Designing a minibinder for parvalbumin alpha

The binder covers a surface of the calcium-binding protein parvalbumin alpha where acidic loops and an exposed phenylalanine lie beside a small nonpolar patch on the helices. It is a 68-residue minibinder that meets this surface with two helices. All structures and binding effects described here are computed, and none is measured.

Target sequence: MSINKILSAADITKALGEFKGADSFDHKKFFHMIGLKKKNAKDVEAVFYILDKDKSGFIEEDELKSVLKCFAPEGRDLSEKETKDLLTAGDEDGDGKIGVSEFIQLVANS

Starting binder: SNQEKRDQVEIIRREMEIAVIRARKDIREAERKLGAGSPEGRAEVRRILMKLIKRQIRNAMRIRQILQ

Structure prediction before any mutation:
């Protein structure tokens, strides 16, 4: 499934442009800008599985570093600080990975 | 809505199933790398299981909250 069936390519482009600065990434504002906060749990789940490129069922820290590239090819890597901050926000169990239920909650809390 | 609740519960149930499959894979790898009978291998297996149990409990509690 293409992410643009769920999220606007124009919104994604604007959001990526907003966070080009070093250590500027703010996941709450990003999710708002791309319209993900308005989506139901099934659509958020669909986005999760697009982000889970290796289909492991979980997003791990190394995958999280490149998460913006999943939304569009011009997406940059997150810095180490940005990656750890995002993982901390999403990893409720402290096991170093974000499950689909944690991702849905992360979006809802944004 | 009741459909949104059912959808959320099914999503969580799938995560719980995948977590078990992943933990079994991680255990096999830990035993391969560290030795199934070694103290290091047993410690790593225990760590994997404790993390799995914590996740399963939290997800079960989340399902209960949704269905209330």
């Amino acid at each position: 499934m293409s992410i643009n069936k769920i999220l606007s390519a124009a919104d994604i482009t604007k959001a990526l442009g907003e966070f080009k600065g070093a250590d500027s990434f703010d996941h709450k504002k990003f999710f708002h800008m791309i319209g993900l906060k308005k989506k139901n749990a099934k659509d958020v789940e669909a986005v999760f599985y697009i982000l889970d490129k290796d289909k492991s069922g979980f997003i791990e820290e190394d995958e999280l570093k490149s998460v913006l590239k999943c939304f569009a090819p011009e997406g940059r890597d997150l810095s180490e600080k940005e990656t750890k901050d995002l993982l901390t926000a999403g990893d409720e169990d402290g096991d170093g990975k974000i499950g689909v239920s944690e991702f849905i909650q992360l979006v809802a809390n944004s | 809505s009741n459909q949104e609740k059912r959808d959320q519960v099914e999503i969580i149930r799938r995560e719980m199933e995948i977590a078990v499959i992943r933990a079994r894979k991680d255990i096999r790898e830990a035993e391969r790398k560290l030795g199934a009978g070694s103290p290091e291998g047993r410690a790593e297996v225990r760590r994997i299981l404790m993390k799995l149990i914590k996740r399963q409990i939290r997800n079960a509690m989340r399902i209960r909250q949704i269905l209330q």

Replacements are always in the binder. Each variant is built on and compared with the current lead, initially the starting binder.

1. Binder D26 grazes target K97, while binder R58 forms salt bridges with target E92, D93 and E102. Would you expect D26E+R58Y to destabilise the complex? Prediction: Yes, it is likely much less stable. No reliable bound arrangement emerges. Removing a positive charge from an acidic cluster is the plausible cause, though neither replacement is tested alone.

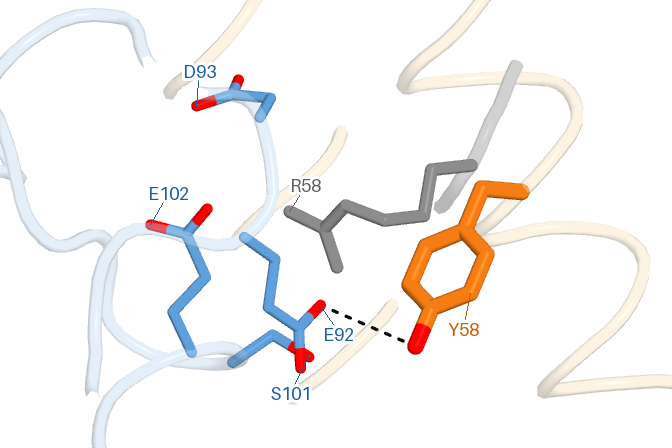
R58Y beside target E92, D93, S101 and E102, with the old side chain gray, the new one orange and target residues blue. Throughout, dashed lines are the polar contacts of just the one model drawn; a bond that most other predictions lack is treated as absent in the text.

2. Binder K54, on helix 2, rests against target D93 and hydrogen-bonds to its backbone. In which direction does K54Y shift affinity? Prediction: Downward; affinity likely drops. The binder cannot be placed with confidence. A bulky ring may fit this loop less well than flexible lysine.

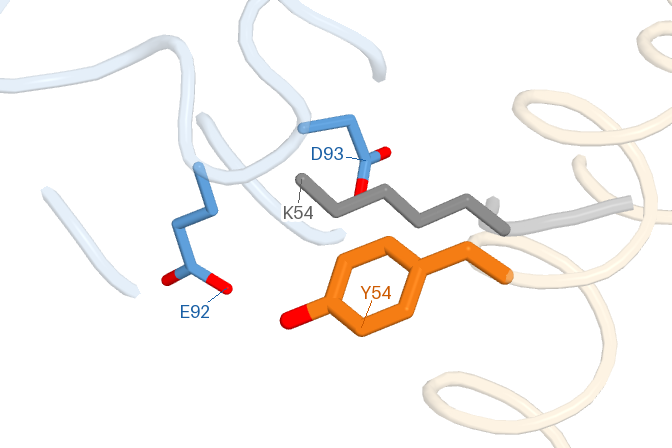
K54Y beside target E92 and D93.

3. Binder Q8 hardly reaches target A41, and binder R62 pairs with target E92 and hydrogen-bonds to target S101. Is binding better after Q8L+R62K, or not? Prediction: Far better, and this becomes the current lead. L8 packs against target I104, while K62 keeps the salt bridge but not the hydrogen bond. The added nonpolar contact may explain the gain, but the credit belongs to the pair.

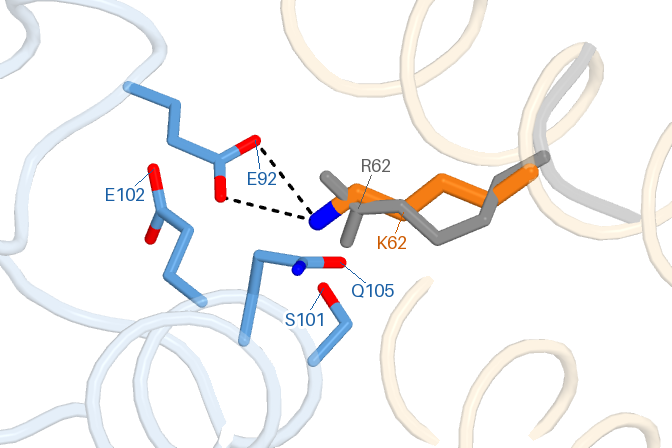
R62K beside target E92, S101, E102 and Q105.

4. Binder I11 nestles among target A41, E45, V100 and I104, and binder K51 lies against target D95. What happens to binding with I11L+K51H? Prediction: It gets weaker. H51 keeps its contact, but L11 loses target A41, and binder D7 and L8 lose their packing too. Leucine's different branching may unsettle helix 1.

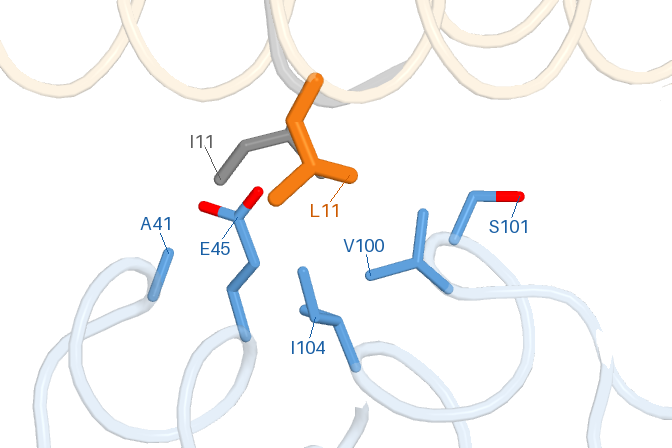
I11L among target A41, E45, V100 and I104.

5. Binder E15 touches target F58, G99 and V100, and hydrogen-bonds to the target's V100 and S101 backbone and S101 side chain. Does the E15N variant bind less or more avidly than the current lead? Prediction: Much less avidly. Its position on the target is uncertain. Shorter, neutral asparagine probably cannot replace a carboxylate that caps the backbone amides at the start of a target helix.

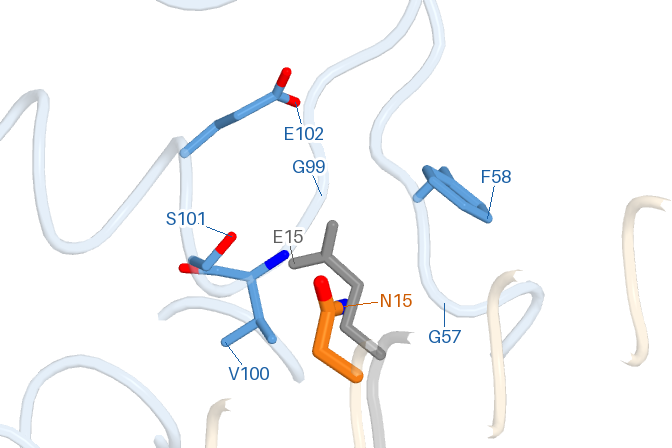
E15N beside target F58, G99, V100 and S101.

6. Binder A19 sits against target F58, and binder K54 against target D93. Would you expect A19S+K54I to destabilise the complex? Prediction: No, stability likely stays about the same, and the current lead is kept. Both contacts loosen, perhaps offset by new hydrogen bonds from binder K51 to the target G94 backbone and from binder K62 to target S101.

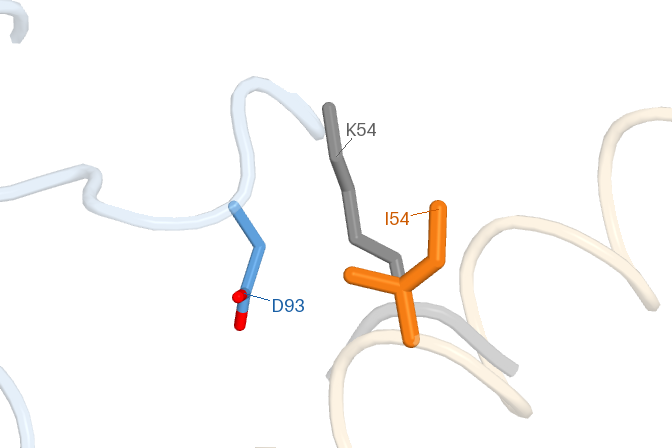
K54I beside target D93.

7. Binder R22 lies on target F58 and pairs with target E60, while binder K62 pairs with target E92. Which way does R22N+K62R move affinity? Prediction: Sharply downward. N22 hydrogen-bonds to the target S56 backbone, and R62 only brushes target S101 and Q105. The vanished salt bridges probably account for the drop.

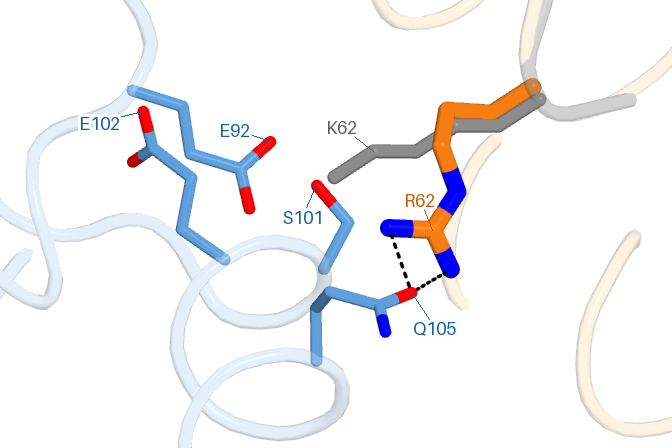
K62R beside target E92, S101, E102 and Q105.

8. Binder A19 meets target F58 with just a methyl group. Is binding better after A19L, or not? Prediction: No, it is far worse. L19 still contacts the ring, but binder E15 loses its packing on target F58 and G99 and its hydrogen bond to the target V100 backbone. The extra bulk seems to lever the glutamate out of place.

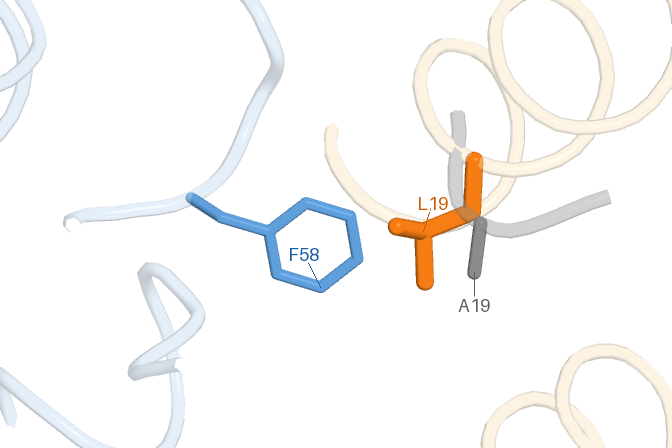
A19L beside target F58.

9. Binder N59 hydrogen-bonds to target S101, and binder K62 makes a salt bridge with target E92. What happens to binding if we go with N59L+K62Y? Prediction: It improves, and both replacements carry forward. L59 only skims target S101, while Y62 lies across target S101 and Q105. The ring's broad contact may outweigh the lost polar bonds, although L59 could also contribute.

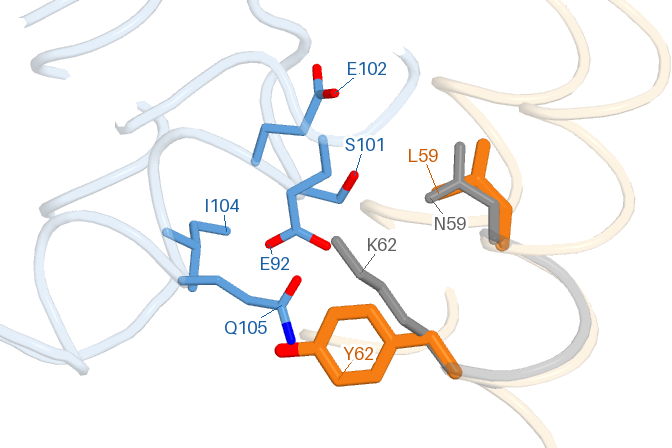
N59L+K62Y beside target E92, S101 and Q105.

10. Binder R14 forms a salt bridge with target E45, and binder L59 lightly touches target S101. Does R14D+L59F bind less or more avidly than the current lead? Prediction: Far less avidly. There is no dependable model of the complex. Aspartate would probably repel target E45, and phenylalanine may add crowding.

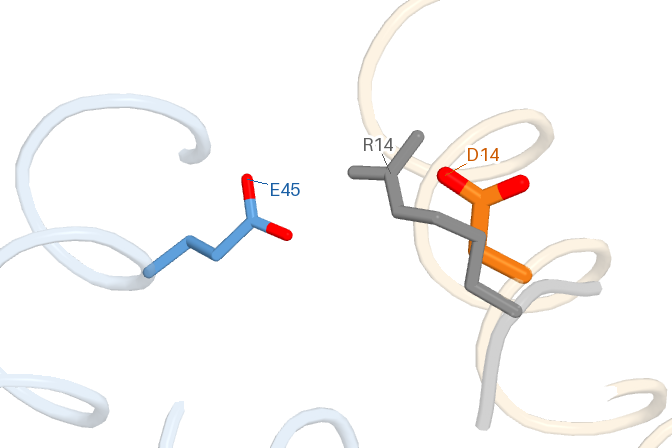
R14D beside target E45.

11. Binder I12 grazes target S101, while binder R22 engages target F58 and E60. Would you expect I12V+R22N to destabilise the complex? Prediction: Yes, it is likely destabilised. V12 keeps the faint contact, and N22 again trades arginine's partners for the target S56 backbone. That trade looks like the main cost.

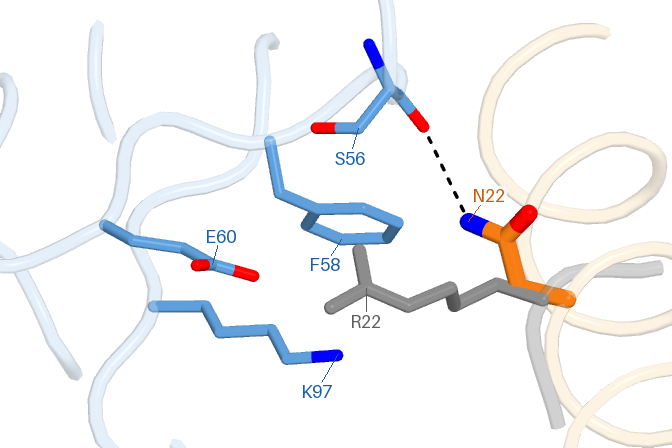
R22N beside target S56, F58, E60 and K97.

12. Binder L8 leans on target I104. In which direction does L8W shift affinity? Prediction: Downward. W8 reaches target A41 and V44 as well, but binder I11 loses target I104, and binder K54 loses its hydrogen bond to the target D93 backbone. The large ring may win its contacts at the expense of others.

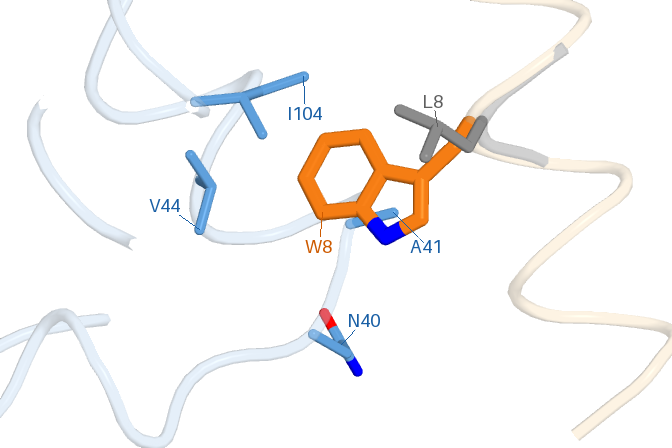
L8W beside target N40, A41, V44 and I104.

13. Binder L8 contacts target I104, and binder R22 spans target F58 and E60. Is binding better after L8Y+R22M, or not? Prediction: No, it is much worse. Y8 retains its partner, and M22 packs against target S56 and F58 but cannot form the salt bridge. The missing charge is a likely cause, possibly compounded by the ring at position 8.

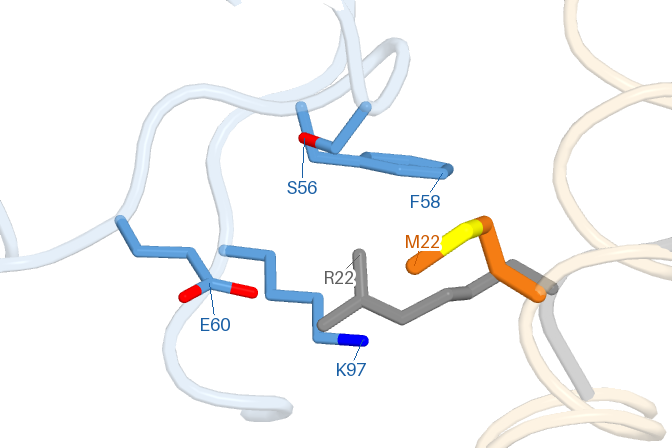
R22M beside target S56, F58, E60 and K97.

14. In the current lead, binder A19 only just reaches target F58. What happens to binding with A19L in this setting? Prediction: It gets much weaker. L19 presses on the ring, and binder E15 again loses target G99 and the V100 backbone. The repeat suggests there is little spare room here.

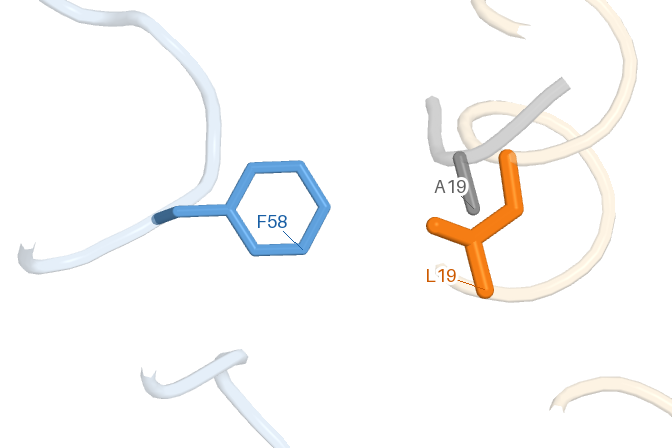
A19L beside target F58.

15. Binder E15 caps the target helix at V100 and S101, close to the like charge of target E102. Binder K51 touches target D95 and hydrogen-bonds to the target G94 backbone. Does E15Q+K51Y bind less or more avidly than the current lead? Prediction: Much less avidly. Y51 preserves lysine's contacts and adds packing on target G94, whereas Q15 loses the bond to the target V100 backbone. This suggests the carboxylate is worth more than any repulsion it causes.

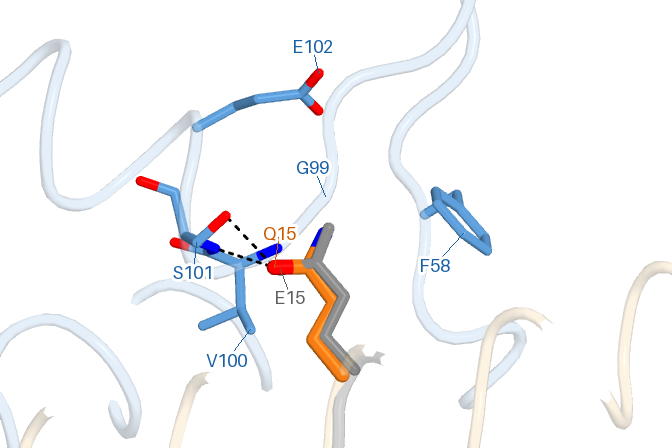
E15Q beside target G99, V100, S101 and E102.

16. Binder A19 remains at the edge of target F58. Would you expect A19M to destabilise the complex? Prediction: Yes, likely severely. M19 packs against the ring, while binder K51 loses target G94 and D95. Even a flexible side chain of this size appears to shift the binder.

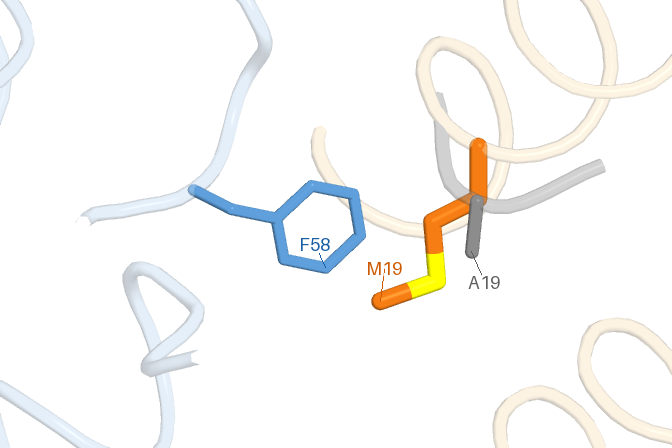
A19M beside target F58.

17. Binder I11 fills the patch formed by target A41, E45, V100 and I104. Which way does I11H move affinity? Prediction: Steeply downward. No trustworthy placement results. A flat, polar ring is probably a poor match for this largely nonpolar site.

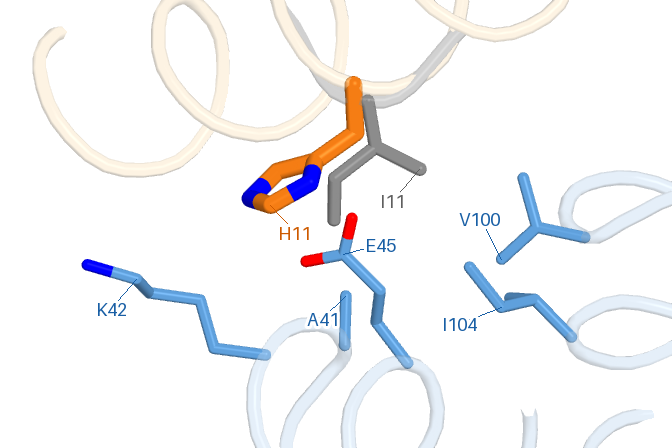
I11H laid onto the current lead's pose, with target A41, K42, E45, V100 and I104.

18. Binder I18 brushes target Y49, S56, G57 and F58, and binder Y62 covers target S101 and Q105. Is binding better after I18R+Y62R, or not? Prediction: No, it is worse. R18 rests on target Y49, and R62 hydrogen-bonds to target Q105. Losing tyrosine's packing or partly burying a charge at position 18 could each be responsible.

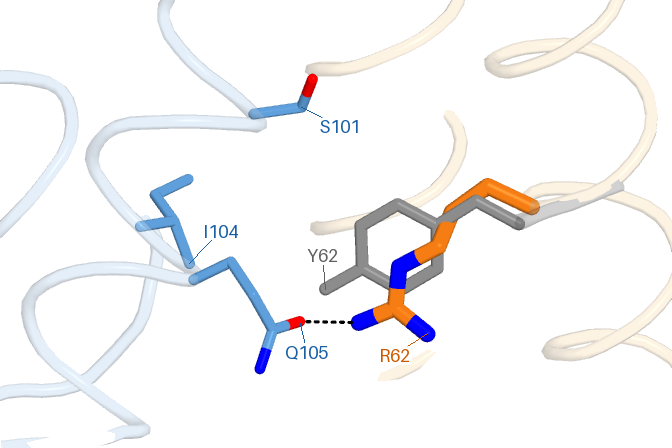
Y62R beside target S101, I104 and Q105.

19. Binder K51 lies along target D95 and hydrogen-bonds to the target G94 backbone. What happens to binding if we go with K51F? Prediction: It improves, and this becomes the current lead. F51 gives up the hydrogen bond and packs against both residues. This part of the loop, though acidic, seems to reward a flat nonpolar face.

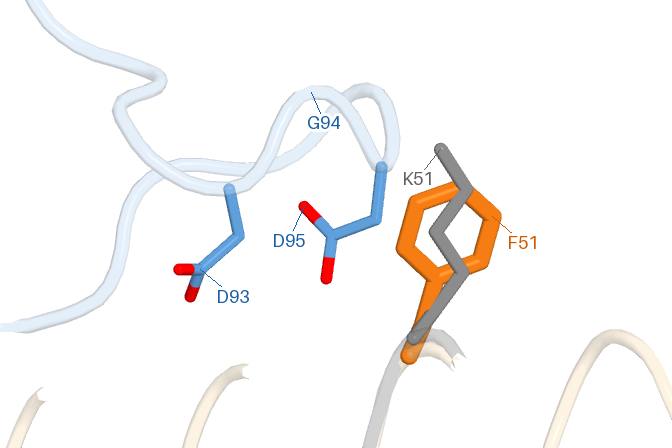
K51F beside target D93, G94 and D95.

The best design overall is variant 19, which carries Q8L+K51F+N59L+R62Y relative to the start. It is predicted to bind far better than the starting binder, with a confidently modelled interface.

Final binder: SNQEKRDLVEIIRREMEIAVIRARKDIREAERKLGAGSPEGRAEVRRILMFLIKRQIRLAMYIRQILQ

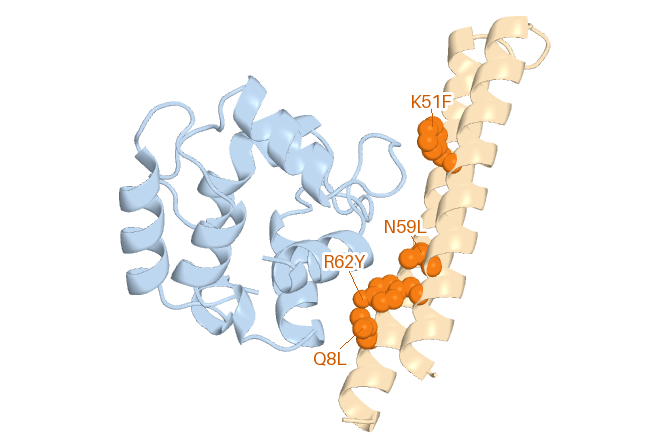
The whole final complex, with the target pale blue, the binder pale orange and side chains that differ from the start as orange spheres.

On binder helix 1, the predictions favor leucine at 8 and isoleucine at 11 for the nonpolar patch around target I104, and glutamate at 15 to cap the target helix at V100 and S101. They also favor a small residue at 19, facing target F58, and arginines at 14 and 22 to pair with target E45 and E60, although those arginines are only replaced alongside other residues.

On helix 2, they favor keeping positive charge opposite the target's acidic cluster of D93, D95 and E102. Binder R58 and the untested R55 supply it, with K54 alongside. Phenylalanine suits position 51, against target G94 and D95, and leucine at 59 together with tyrosine at 62 suits the surface at target S101 and Q105.

The predictions argue against bulk at binder position 19, large rings at 8 or 54, histidine at 11, neutral amides at 15, and giving up the salt bridges at 14, 22 or 58. Extra contact seems to help only when the interactions that anchor the binder stay in place.